Interviewer: A glutamate sits amid a strand where acidic and hydrophobic residues alternate, on the phosphoribosylformylglycinamidine synthase subunit PurS from an Acidimicrobiia bacterium.

That is our target: MGPHATGPAHARRRQERHPGPVCGGVRADHRPEIRLGERMKAVVTITRRQEIADPEGATIQRALVDLGYAEVDAVRVNRTVEVSMPGRDREYVLSAVRGMCEKMLANPVMEDFEIEILD

The starting binder is a nanobody: QVQLAESGGGLVQAGGSLRLSCAASGRTDSIYEMGWFRQAPGKERDFVAGIYLRSGSTYYADSVKGRFTITRDNYKNTLYLQMDSLKPEDTAVYYCKGTLRYSVRRDGGDVWGQGTLVTVSS

Predicted starting complex, target first:
Amino acid sequence: MGPHATGPAHARRRQERHPGPVCGGVRADHRPEIRLGERMKAVVTITRRQEIADPEGATIQRALVDLGYAEVDAVRVNRTVEVSMPGRDREYVLSAVRGMCEKMLANPVMEDFEIEILD
Amino acid sequence: QVQLAESGGGLVQAGGSLRLSCAASGRTDSIYEMGWFRQAPGKERDFVAGIYLRSGSTYYADSVKGRFTITRDNYKNTLYLQMDSLKPEDTAVYYCKGTLRYSVRRDGGDVWGQGTLVTVSS
Repeated sequence: MGPHATGPAHARRRQERHPGPVCGGVRADHRPEIRLGERMKAVVTITRRQEIADPEGATIQRALVDLGYAEVDAVRVNRTVEVSMPGRDREYVLSAVRGMCEKMLANPVMEDFEIEILD
Repeated sequence: QVQLAESGGGLVQAGGSLRLSCAASGRTDSIYEMGWFRQAPGKERDFVAGIYLRSGSTYYADSVKGRFTITRDNYKNTLYLQMDSLKPEDTAVYYCKGTLRYSVRRDGGDVWGQGTLVTVSS
């Protein structure tokens, strides 16, 4: 298996980078103006596996049909979790967030997850 | 269950262009990220470019920014790498990688192709 290193996410789409608090001290000496790169963010999309029932989605679908949207065949409800990890590079953030997903952010029986790293 | 097949490698002169393809087959709906890596003789495998399939966001190694473009065709489940302004330093075996959602595979969720050789001559 090849190395697990992946490149940073530098999307061509217009993504807002969260400006972090400006640390005190001299910025010209040691820190680039884009300290935002040190505030790596992971966006975790958590989806329920297809074979697992989605009671919230089913409730919403029924309500939509009752409101007159009879053509709605299914609704699925997913979650997005953003994790900010200041001062860490992409490889570290990916590894840590994957561990977080495996341990608590996602239910390993019922859910899948995917991780996008934003610089 | 997921297979990746690269094509389009070959010999090209410096300054030239080449387009690599990576066809994905099998349970491709579990792939959420794809990318290109390369390995020059005697070197470690290095990241080249990646794309997140949900957002369409792309990202590149600094050494290829502005020269390489990663794109995909969802209809054909095919990833492309357009390589322009090629340099001899780009000579390598290029590998396609797919990243699977967690619950599909215990062993890290990565799928690799067999590679396609790109040689850039002076």

How does it meet that glutamate?

Designer: Every structure and outcome here is a computed prediction about the interface, not a measurement. Numbering each chain sequentially, the glutamate is target E114, which forms salt bridges with binder R54 and R101. Binder Y32, Y52 and Y102 lie against the same strand.

Interviewer: The first trial combines G56E in CDR2 with K97H and R101N in CDR3. What happens?

Designer: Computed binding goes down, so the starting design remains the incumbent, our best so far. Of these positions, only R101 has steady contacts, with target D112 and E114. Neutral asparagine cannot keep its salt bridge, a plausible cost, though the variant has no reliable pose to inspect.

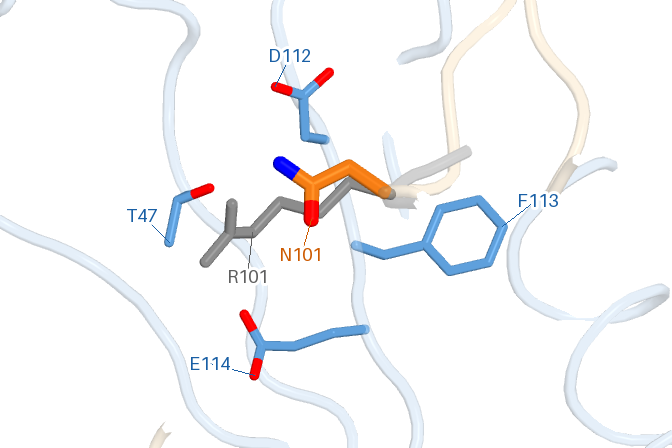
R101N is shown near target D112 and E114, with the old side chain gray, the new one orange and target residues blue. These views use one predicted model apiece and draw its polar contacts as dashes; the description keeps to bonds found in a majority of the models.

Interviewer: What about Y102I and G108Y, both in CDR3?

Designer: Predicted affinity holds level, and the incumbent stays. Y102 rests on target F113, whereas isoleucine only grazes target D112. The pose shifts and the new Y108 meets target R98, so a gain may offset a loss.

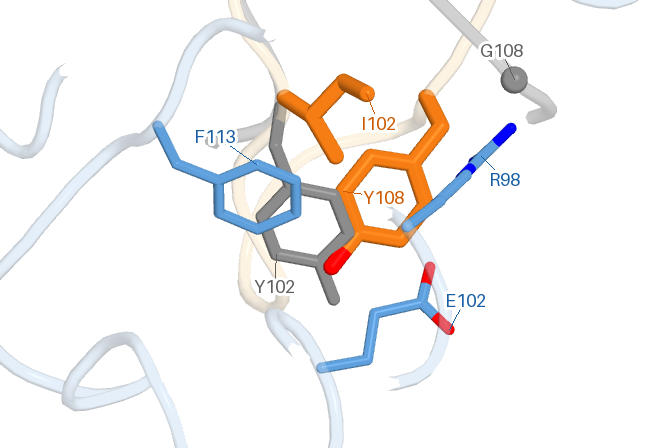
Y102I and G108Y appear with target R98, E102 and F113.

Interviewer: And a swap in each loop, Y32F, Y52R and S103N?

Designer: That set is expected to hurt, and is dropped. The original residues hydrogen-bond to the target: Y32 to the I115 backbone, Y52 to R90 and the I117 backbone, and S103 to R49. Arginine at 52 might repel target R90, but no dependable pose emerges to show it.

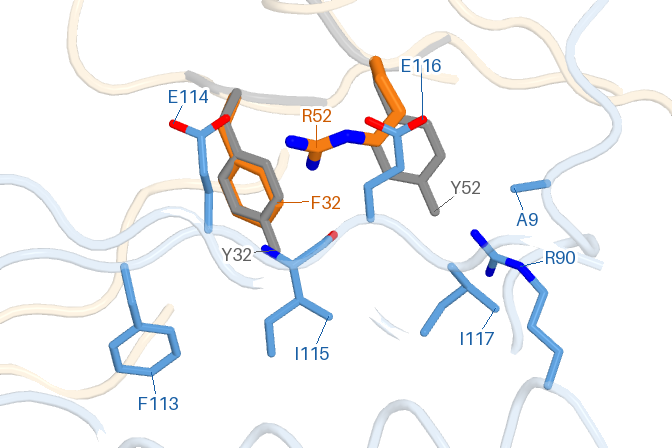
Y52R and Y32F are drawn with target R90, I115 and I117.

Interviewer: Suppose Y32F comes with S57G and R101E.

Designer: The modelled interaction gets weaker than the incumbent's, and the binder's placement is uncertain. S57 has only a glancing contact with target E116 to lose. The likelier problem is R101E, which would put negative charge beside target D112 and E114.

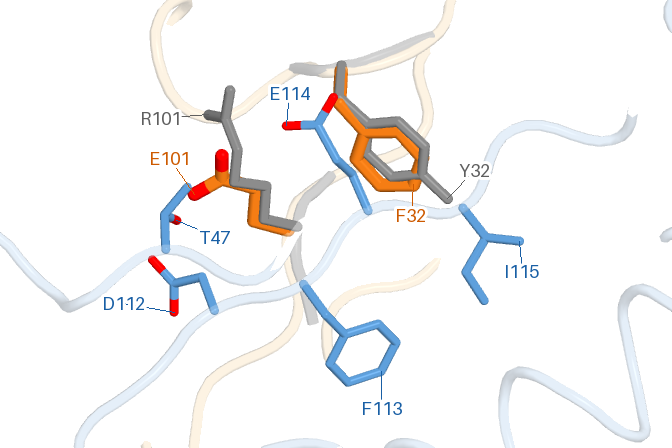
Y32F and R101E are shown by target D112, E114 and I115.

Interviewer: How do Y52R, R54N and S57K fare, all in CDR2?

Designer: They are predicted to destabilize the complex, leaving no clear pose. The ring against target E116 goes, as does the arginine that touches target T45 and pairs with E114. Positive charge elsewhere in the loop apparently cannot replace them.

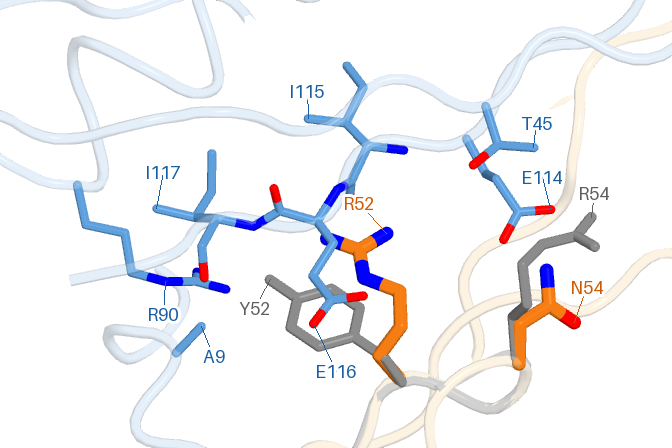
Y52R and R54N appear beside target T45, E114 and E116.

Interviewer: What do larger rings do, with Y32W in CDR1 and Y59W in CDR2?

Designer: Computed binding is about unchanged, so neither is kept. In a shifted pose, W32 still lies against target E114 and I115, without tyrosine's hydrogen bond, and W59 still meets target R90. The extra bulk seems tolerated but unrewarded.

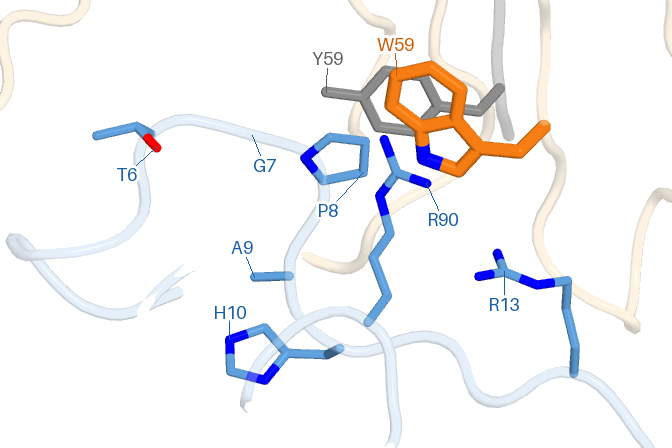
Y59W is drawn with target R90 and R13.

Interviewer: And Y52E with S55Y in CDR2?

Designer: This pair is expected to reduce affinity, and is set aside. Both original residues contact target E116, S55 through a hydrogen bond. Glutamate could repel that acid and tyrosine could crowd it, although there is no trustworthy pose to check.

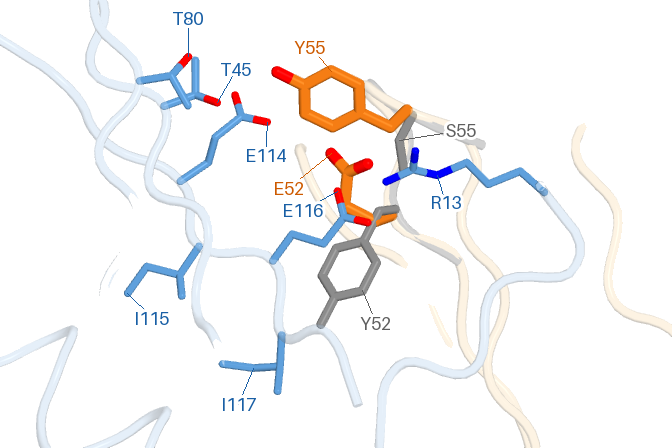
Y52E and S55Y are shown near target E116 and I117.

Interviewer: What comes of S57N in CDR2 and G108P in CDR3?

Designer: Computed binding goes up, making this the incumbent. Where serine only brushes target E116, the longer asparagine forms a hydrogen bond. Binder P108, like the glycine, has no steady contact, but may stiffen the loop. Either could outweigh the packing lost as the pose moves, of Y32 on target I115 and R101 on target D112.

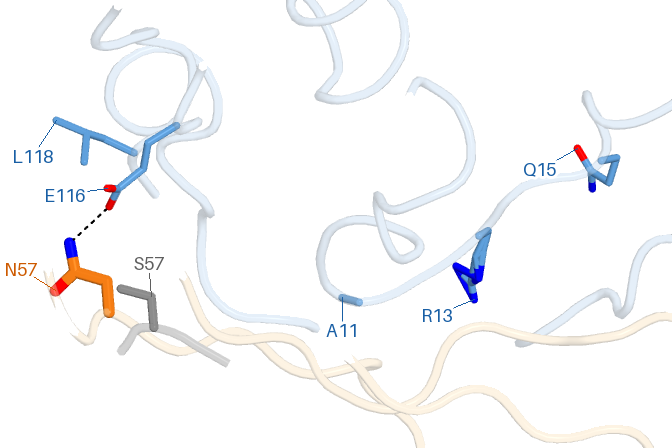
S57N appears with target E116 and L118.

Interviewer: What if Y32F and Y102F remove a hydroxyl each from CDR1 and CDR3?

Designer: Together they are expected to enhance affinity, and both carry forward. F32 regains target I115 alongside E114. F102 keeps its predecessor's packing on target F113 and I115 and its backbone hydrogen bond to F113, and adds target R98. In the adjusted pose, R101 lies against target D112 and F113, and binder D107 forms a salt bridge with target R98. The benefit may come from this overall reseating.

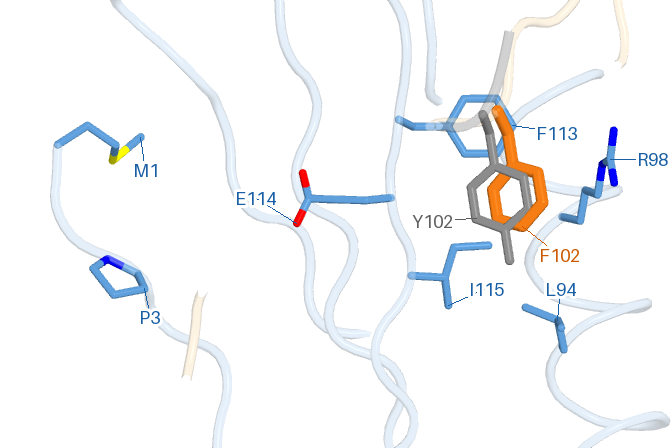
Y102F is shown among target R98, F113 and I115.

Interviewer: How about F32R with R54S?

Designer: The modelled interaction gets much weaker, with no credible pose. The ring on target E114 and I115 goes, along with one arginine partner of E114. Moving the charge to position 32 seems a poor substitute for both.

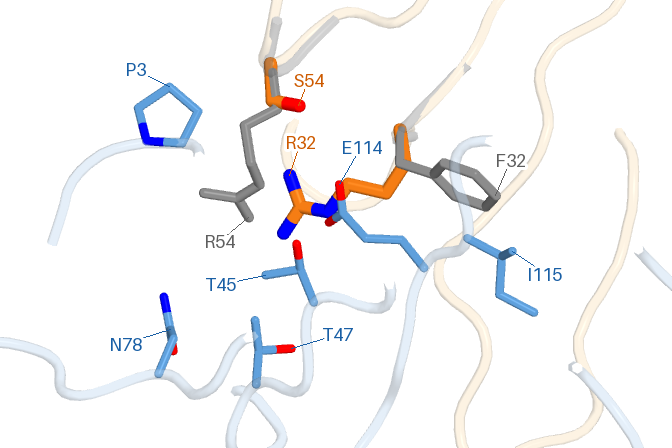
F32R and R54S are drawn near target T45, E114 and I115.

Interviewer: And F102Y with V104I in CDR3?

Designer: Predicted binding hardly moves, so the incumbent stands. Tyrosine keeps phenylalanine's contacts, suggesting that the ring matters more than the hydroxyl. I104 adds target A106 to valine's partners, target E102 and P108, while binder R105 slips off that proline.

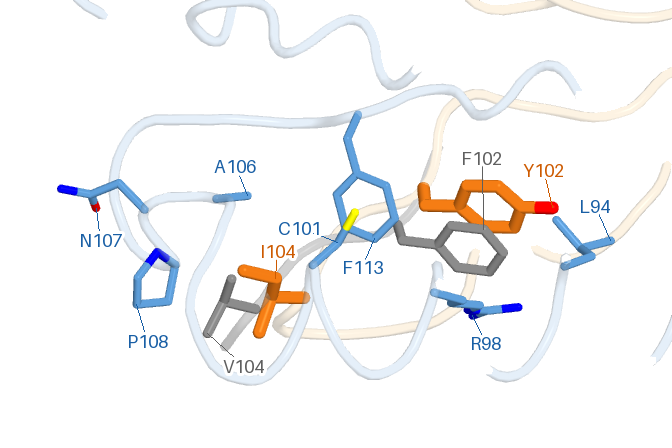
F102Y and V104I appear with target R98, A106, P108 and F113.

Interviewer: What happens with two arginines, F32R and Y52R?

Designer: Computed binding falls sharply. Both rings normally lie along the target strand from E114 to I117, and without them the binder cannot be placed reliably. Acidic as it is, this stretch appears to prefer flat aromatic surfaces at these positions.

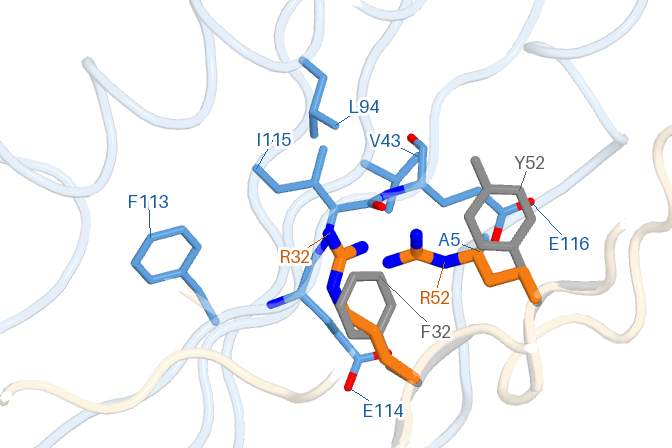
Y52R and F32R are shown along target E114, I115 and E116.

Interviewer: Take N57M in CDR2 and S103T in CDR3.

Designer: They are expected to hurt badly. Methionine touches target L118 but gives up asparagine's hydrogen bond to target E116. Threonine loses serine's bond to target R49, only skimming it and D112, perhaps because its extra methyl fits poorly. New hydrogen bonds from R54 to target T45 and from S55 to target E116, the latter involving backbone, apparently fail to compensate.

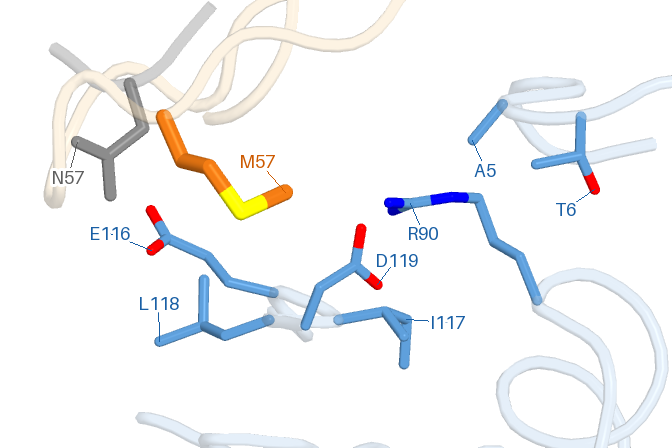
N57M is drawn beside target E116 and L118.

Interviewer: Where do S55R and F102S lead?

Designer: They are predicted to destabilize the complex greatly, and the pose becomes uncertain. Arginine may be too large for serine's place beside target E116. Serine at 102 could keep a backbone hydrogen bond, but has no ring to cover target R98, F113 and I115.

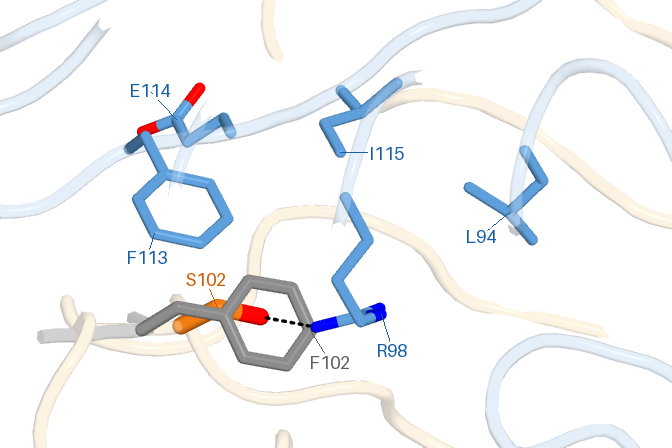
F102S appears with target R98, F113 and I115.

Interviewer: What about F32Y, S55N and S103Q?

Designer: The modelled interaction weakens greatly. Y32 hydrogen-bonds to the target I115 backbone and N55 keeps a bond to target E116, but Q103 loses target R49 and just grazes F113. The shifted pose also costs packing at binder R54, R101 and R105. The larger residue at 103 is a suspect, though this trial cannot isolate it.

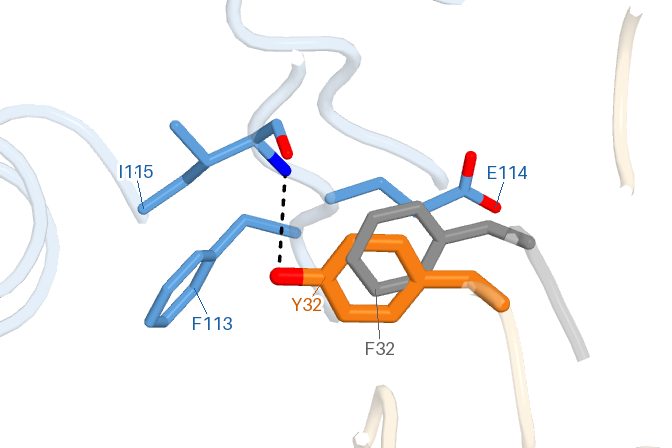
F32Y is shown against target F113, E114 and I115.

Interviewer: And D29Y in CDR1, with N57I and R101K?

Designer: Computed binding goes down, leaving the incumbent in place. Y29 trades a hydrogen bond to target Q50 for packing, and I57 trades the bond to target E116 for contact with L118. K101 keeps the salt bridge to target E114 but loses F113. Nonpolar contact again seems a poor exchange for hydrogen bonds.

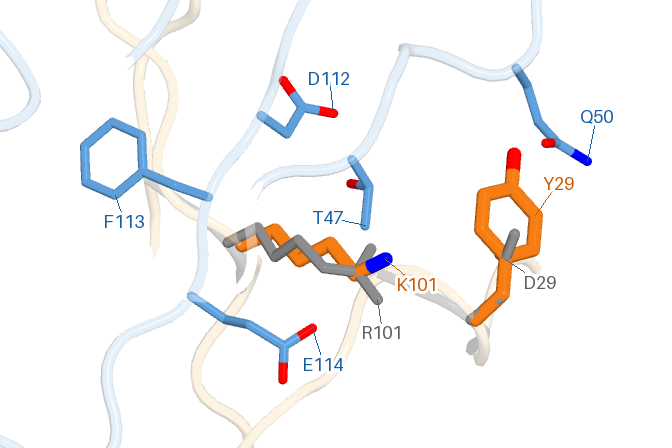
R101K and D29Y are drawn with target Q50, D112 and E114.

Interviewer: How does Y52R do alongside S55F?

Designer: The pair is expected to reduce affinity steeply, and yields no convincing pose. Phenylalanine cannot supply serine's hydrogen bond to target E116, while the ring at 52 that lies on this glutamate is gone. Either loss could contribute.

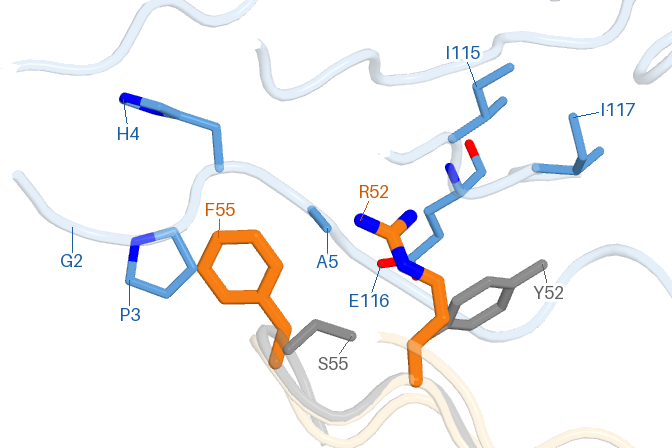
Y52R and S55F appear near target I115, E116 and I117.

Interviewer: What do L100E, F102Y and R105G do in CDR3?

Designer: They are predicted to stabilize the complex, and all three join the incumbent. Position 100 has no steady contact before or after, Y102 keeps the same partners, and G105 gives up arginine's contact with target P108. As the pose shifts, the binder's own P108 settles on target R98, which loses its salt bridge to binder D107. These contacts do not clearly explain the gain; a change in loop shape is one possibility.

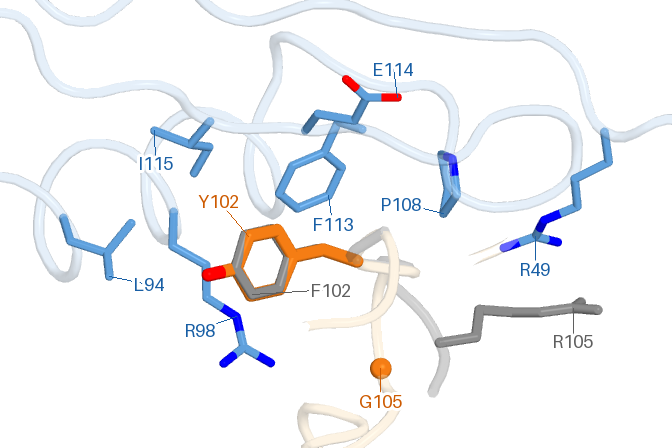
F102Y and R105G are shown with target R98, P108 and F113.

Interviewer: Which design comes out best overall?

Designer: That one, carrying Y32F, S57N, L100E, R105G and G108P, with position 102 back to tyrosine. Its computed binding is far stronger than the starting design's, though confidence in the interface is moderate.

Its sequence is: QVQLAESGGGLVQAGGSLRLSCAASGRTDSIFEMGWFRQAPGKERDFVAGIYLRSGNTYYADSVKGRFTITRDNYKNTLYLQMDSLKPEDTAVYYCKGTERYSVGRDPGDVWGQGTLVTVSS

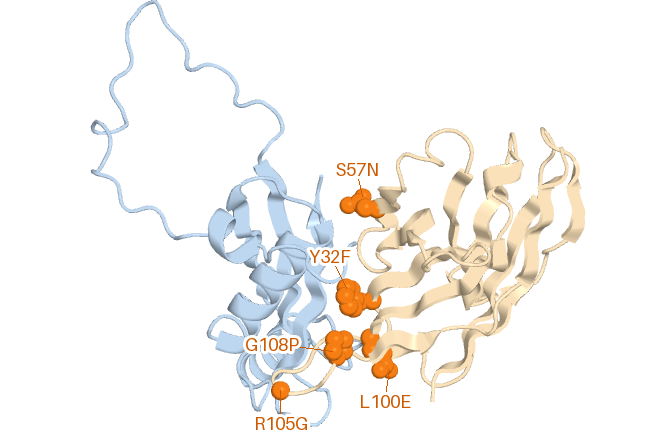
The whole complex shows the target in pale blue and the binder in pale orange, with side chains that differ from the start as orange spheres.

Interviewer: So what does this target want from a binder?

Designer: The predictions favor aromatic rings along the target strand, with polar partners for its acids. That means phenylalanine at binder 32, tyrosine at 52, and either at 102, whose backbone bonds to target F113. Binder R54 and R101 pair with target E114, while S55 and N57 hydrogen-bond to target E116. Position 103 appears to suit a small serine, which ends up bonded to target D112. Around these, binder Y59, V104 and P108 rest on target R90, E102 and R98, respectively.

The predictions disfavor designs with charged residues at 32 or 52, bulk at 55 or 103, hydrophobic residues at 57, or either arginine replaced. Because the swaps always come in groups, each of these preferences is an inference.